# Mutations at the interface of a nanobody and a galactitol-specific enzyme IIB

The target was the galactitol-specific phosphotransferase enzyme IIB component of Clostridium sp. D5: MKEMQIMKKIVVACGSGIATSTTVASAIRELCAEERIPVKIESIDLKNLENEIQGADIYVGIINAAEIDKTGVKYGVETINGIPFLTGVGIEEEFEKLKKILLK

The starting binder was a nanobody (VHH), numbered sequentially along its chain: EVQLQASGGGLVQAGGSLRLSCAASRSLSYFLLMGWYRQAPGKQRELVASILSDGSTDYPDSVKGRFAISRDNAENTVYLQMNSLKPEDTAVYYCNTITDSAESFWGQGTQVTVSS

In the starting model, binder L32 and L33 in CDR1 rested on target C14/T20 and I83, respectively. Binder L52, S56 and D58 in CDR2 covered target I63 to A65. In CDR3, binder I98 met target L86 and T87, while A102 met the target helix bearing T20 and T23. Framework residues Y37, R45 and W106 gathered around target V89.

All structures and outcomes described here were computational predictions, untested by experiment. Each mutant was built on the template, the best design at that point.

## S104H

Binder S104, in CDR3, only grazed target L86 and T87. Computationally, the S104H mutant bound far less favorably than the template. Histidine hydrogen-bonded to the target's L86 backbone, but binder D58 lost target A65, suggesting that accommodating the ring disturbed CDR2's fit.

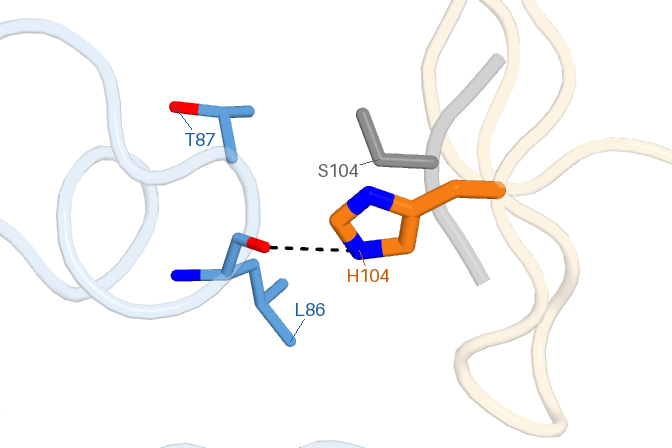
S104H beside target L86 and T87, with the old side chain gray, the new one orange and target residues blue. Dashes in these pictures mark polar contacts in a single prediction; a bond that most other predictions lack is treated as absent in the text.

## S53L/D58Y/D100I

Binder D58 lay against target N64 and A65, hydrogen-bonding to the latter's backbone; S53 brushed target S16, and D100 brushed target S16, A19 and T20. The mutations made predicted binding weaker. Neither L53 nor Y58 held a steady contact, I100 only skimmed target A19, and binder L32 lost its packing. Losing the aspartate's bond plausibly contributed.

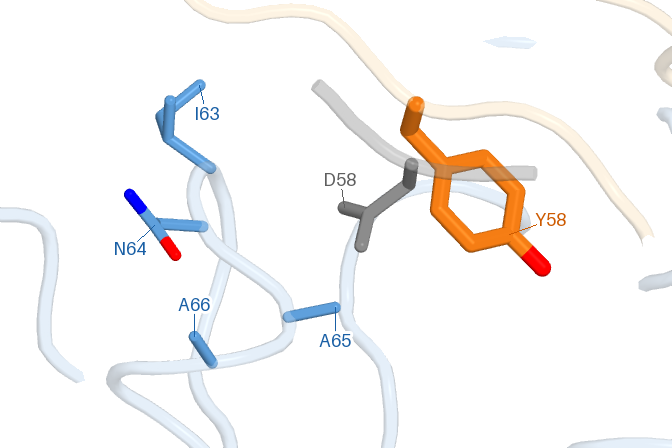
D58Y beside target I63, N64, A65 and A66.

## L32I/T99I/D100P

Binder L32 sat against target C14 and T20, whereas T99 and D100 lay loosely near target T20. In this mutant, modelled recognition was poorer. I32 shifted to target S16, and I99 and P100 remained marginal. Either that shift or proline's restriction of the CDR3 backbone could have been responsible.

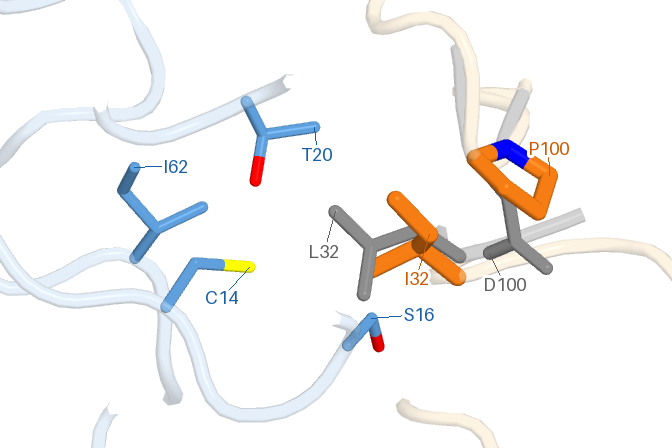
L32I/D100P with target C14, S16, T20 and I62.

## L32I/S53L/I98L

Binder L32 contacted target C14 and T20, S53 grazed target S16, and I98 rested on target L86 and T87. The predicted change in binding was a large decrease. The nanobody could not be placed reliably, leaving no contacts to explain the loss.

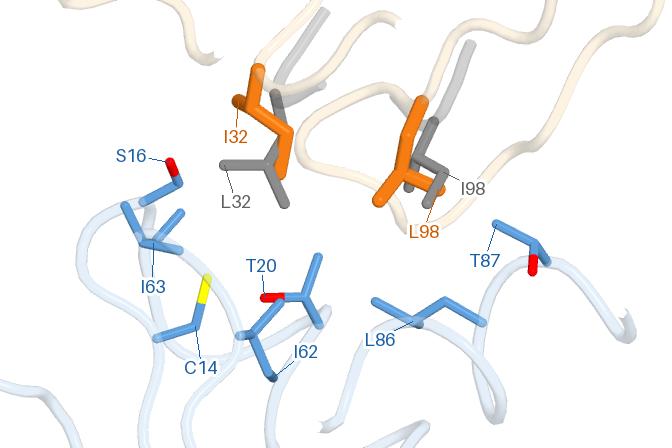
L32I/I98L with target residues including C14, T20, L86 and T87.

## L33W/I98E/T99G

Binder L33 leaned on target I83 and I98 on target L86 and T87, while T99 hardly reached target T20. Computationally, this mutant compared very unfavorably with the template. No dependable binding orientation emerged. Added bulk, a charge facing nonpolar surface and a looser loop were all possible causes.

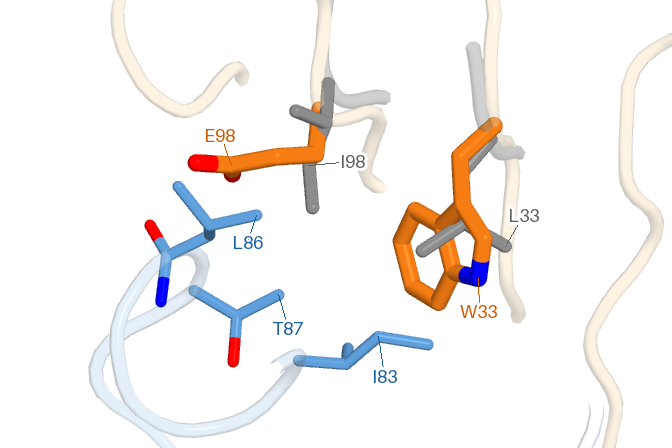
L33W/I98E laid onto the template's pose, with target I83, L86 and T87.

## I98L

Binder I98, which contacted target L86 and T87, was here changed alone to its isomer. I98L made predicted binding much weaker. Leucine kept target L86 but not T87, and binder L32 lost target C14. Since both isomers are hydrophobic, this helical patch apparently selected for isoleucine's shape.

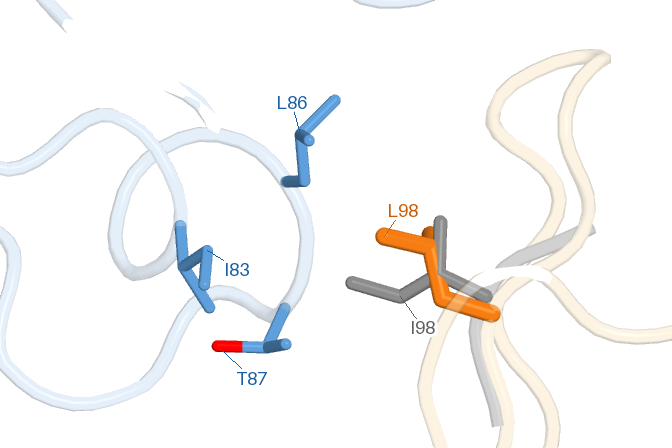
I98L beside target I83, L86 and T87.

## L33N/S56R/D100A

Binder L33 rested on target I83, S56 hydrogen-bonded to target N64, and D100 made only glancing contacts. Modelled recognition was poorer in this mutant. R56 still touched target N64 and formed a salt bridge with target E67, while binder I98 gained target I83. These gains apparently could not offset the missing hydrogen bond, N33's faint contact with target I83 and binder L32's loss of target C14.

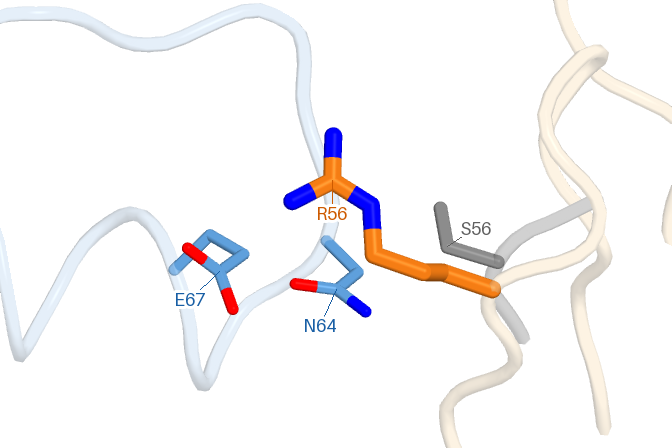
S56R beside target N64 and E67.

## A102G

Binder A102 set its methyl group against target T20 and T23. The computed effect of A102G was a decrease in binding. Glycine merely skimmed the helix and, although the binder's D100 backbone gained a hydrogen bond to target T20, D58 lost its packing against target A65. The methyl probably filled useful space.

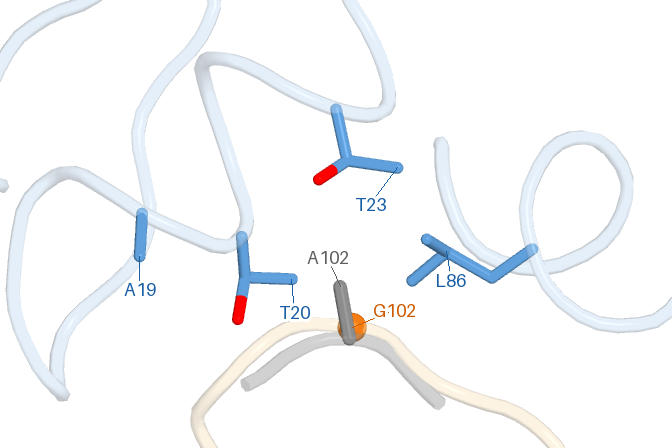
A102G beside target A19, T20, T23 and L86.

## S53T/D58E/S101Y

Binder D58 engaged target N64 and A65, whereas S53 and S101 brushed target S16 and A19, respectively. Computationally, the mutant bound less favorably than the template. E58 preserved the aspartate's contacts, T53 made no steady ones, and Y101 stayed peripheral. Binder I98 gained target I83, but L32 lost target C14 and T20, and L52 lost target I63, so the cost may have been indirect.

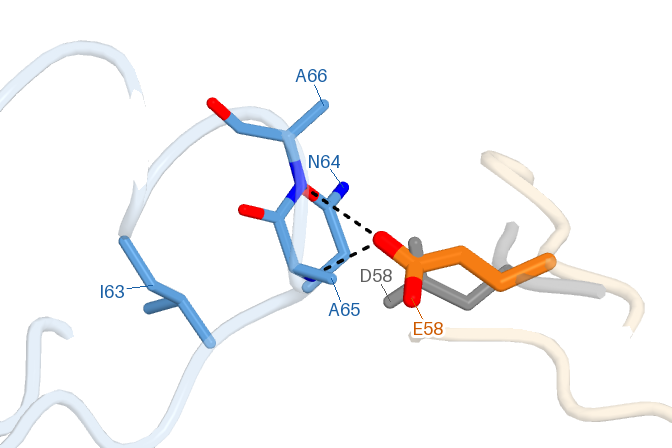
D58E beside target I63, N64, A65 and A66.

## S56T

Binder S56 nestled against target loop residue N64 and hydrogen-bonded to it. S56T made predicted binding weaker. Threonine lost the bond despite retaining a hydroxyl, and packing against target C14 and A65 also lapsed. Its extra methyl may have hindered a close approach.

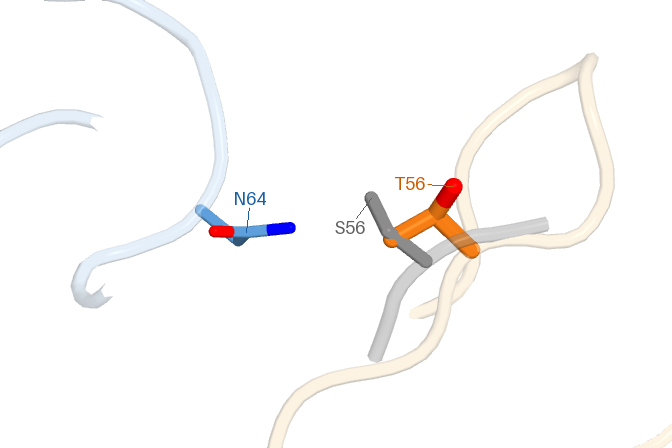
S56T beside target N64.

## A102H

Binder A102, seated against target T20 and T23, was changed to histidine. Predicted recognition was far poorer. No reliable complex was obtained, but crowding by the ring seemed likely. Together with A102G, this suggested room for a methyl group and little more.

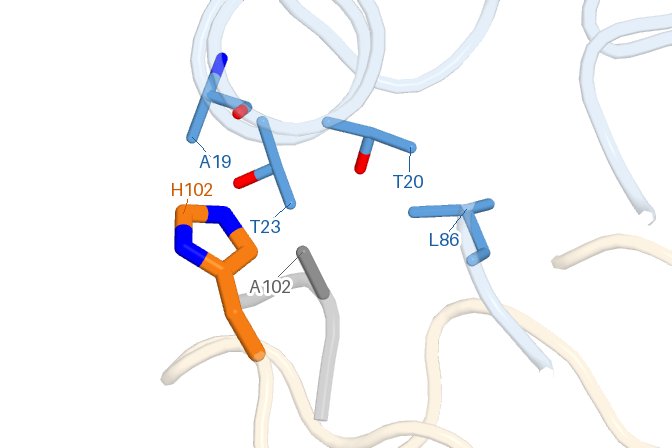
A102H with target A19, T20, T23 and L86.

## L32N

Binder L32 presented a nonpolar side chain to target C14 and T20. L32N produced essentially no change in computed binding, and the template was retained. Asparagine hydrogen-bonded to target S16, which presumably compensated for the lost packing.

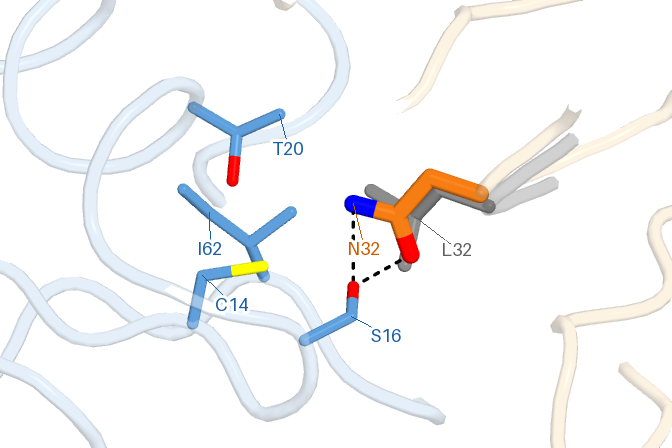
L32N beside target C14, S16, T20 and I62.

## S53N/D100S/A102G

Binder S53 and D100 lay loosely near target S16, and A102 rested on target T20 and T23. Computationally, the mutant compared unfavorably with the template. N53 remained marginal, the S100 backbone hydrogen-bonded to target T20, and G102 scarcely met the helix. The resemblance to A102G alone pointed to the missing methyl.

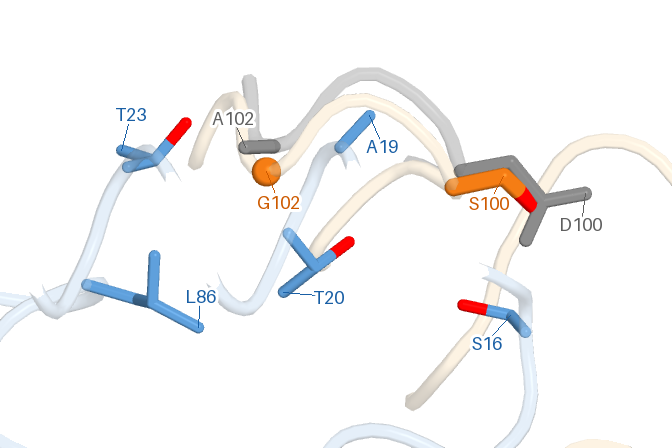
D100S/A102G with target S16, A19, T20, T23 and L86.

## S104N

Binder S104, in light contact with target L86 and T87, was changed to asparagine. S104N made predicted binding stronger, and this mutant became the template. N104 hydrogen-bonded to the backbone of target L86 and T87 and lay against T87, while binder D58 gained a bond to target N64. The compact amide probably reached backbone groups beyond serine's range without histidine's bulk.

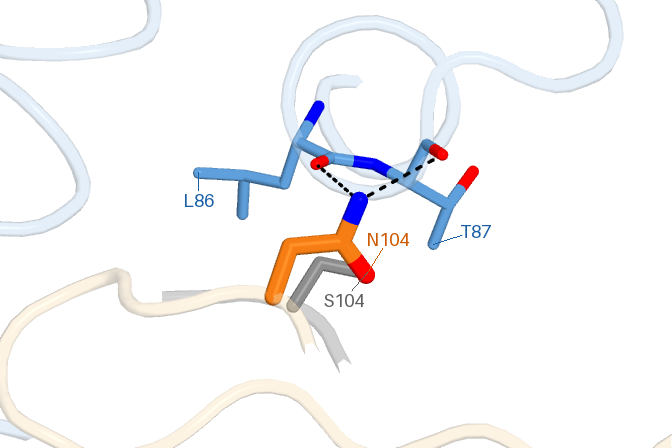
S104N beside target L86 and T87.

## L32F/L52F/S101E

In the S104N template, binder L32 contacted target C14 and T20, L52 contacted target I63, and S101 grazed target A19. Modelled recognition was better, and all three mutations were carried forward. F32 covered target C14, S16 and I62, and F52 spanned target I63, N64 and I83, while E101 stayed peripheral. Hydrogen bonding to target N64 passed from binder T57 and D58 to S56. Broader aromatic packing was the likeliest benefit, although no mutation was tested alone.

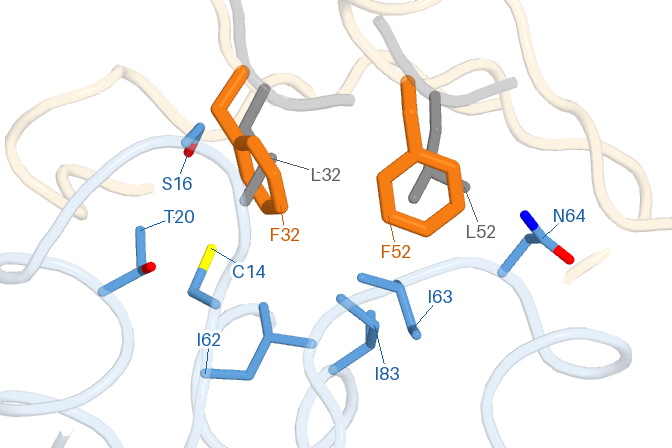
L32F/L52F with target C14, S16, T20, I62, I63, N64 and I83.

## F32Y/F52W/I98T

Binder F32 and F52 covered target surfaces around C14 and I63, respectively, and I98 rested on target L86 and T87. The predicted change was a decrease in binding. Y32 hydrogen-bonded to the backbone of target G15 and I62, and W52 added target I62. However, T98 hardly touched the target, and binder N104 lost its backbone bonds. Given the earlier I98L result, I98T was the likeliest cause.

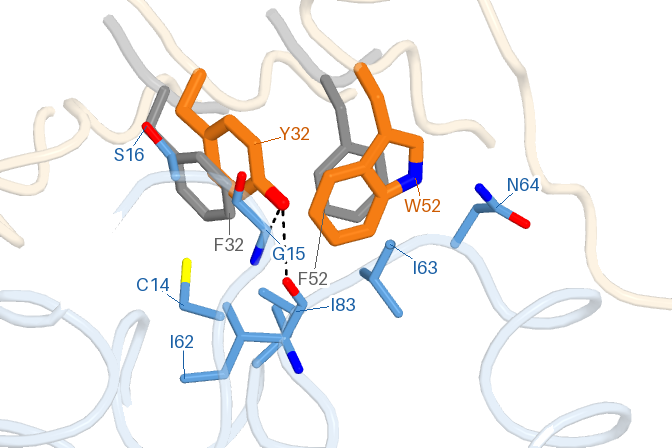
F32Y/F52W with target C14, G15, S16, I62, I63, N64 and I83.

## F52Y/S56A/D58G

Binder F52 lay across target I63, N64 and I83, while S56 and D58 hydrogen-bonded to target N64 and A65, respectively. Computationally, the mutant bound far less favorably than the template. Y52 bonded to the backbone of target I63 and N64 but left I83. A56 and G58 largely disengaged, and binder N104 lost its packing against target T87. Tyrosine apparently could not replace the polar contacts removed from CDR2.

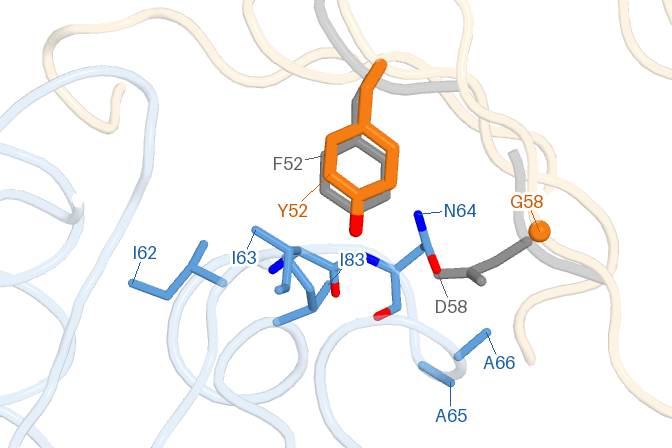
F52Y/D58G with target I62 to A66 and I83.

## F52N

Binder F52, whose ring spanned target I63, N64 and I83, was changed alone. F52N made predicted binding much weaker. Asparagine only brushed target N64, and binder S56 and D58 lost packing against target N64 and A65, respectively. The ring probably both buried nonpolar surface and steadied CDR2.

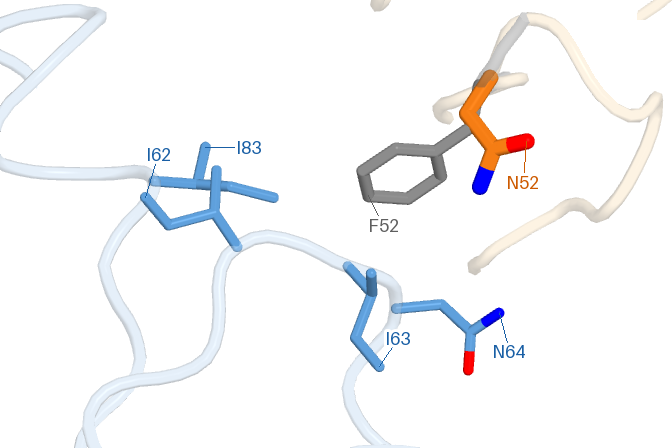
F52N beside target I62, I63, N64 and I83.

## L32F/L52F/S101E/S104N and the target's preferences

The best design carried these four mutations and was predicted to bind far better than the starting nanobody, with a confidently modelled interface.

Its sequence was: EVQLQASGGGLVQAGGSLRLSCAASRSLSYFFLMGWYRQAPGKQRELVASIFSDGSTDYPDSVKGRFAISRDNAENTVYLQMNSLKPEDTAVYYCNTITDEAENFWGQGTQVTVSS

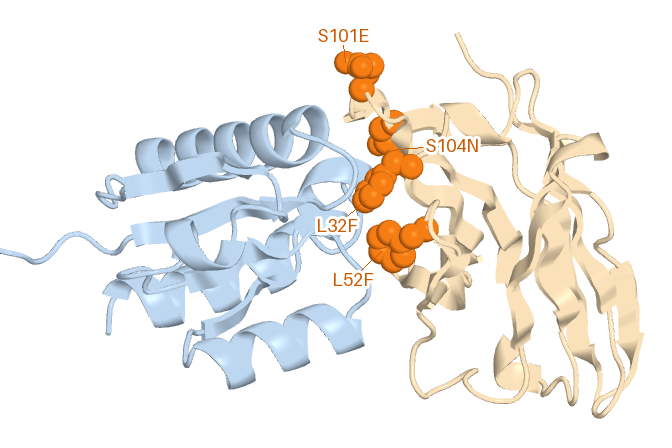
The whole final complex, with the target pale blue, the binder pale orange and side chains differing from the start as orange spheres.

The predictions favored broad packing from CDR1 and CDR2, with phenylalanine at binder position 52 over target I63, N64 and I83. Phenylalanine also fitted position 32, over target C14, S16 and I62, although asparagine had matched leucine there. Binder S56 and D58 supplied short polar side chains for target N64 and the A65 backbone. In CDR3, the models preferred isoleucine at 98 against target L86 and T87, alanine at 102 against target T20 and T23, and asparagine at 104 for the target's L86/T87 backbone. Binder L33 remained on target I83, and the framework contacts with target V89 persisted but were never varied.

The models disfavored histidine at binder positions 102 and 104, glycine at 102, asparagine at 52, and even the conservative I98L and S56T. Mutants that gained a hydrogen bond or salt bridge while giving up established contacts were usually predicted to bind less well.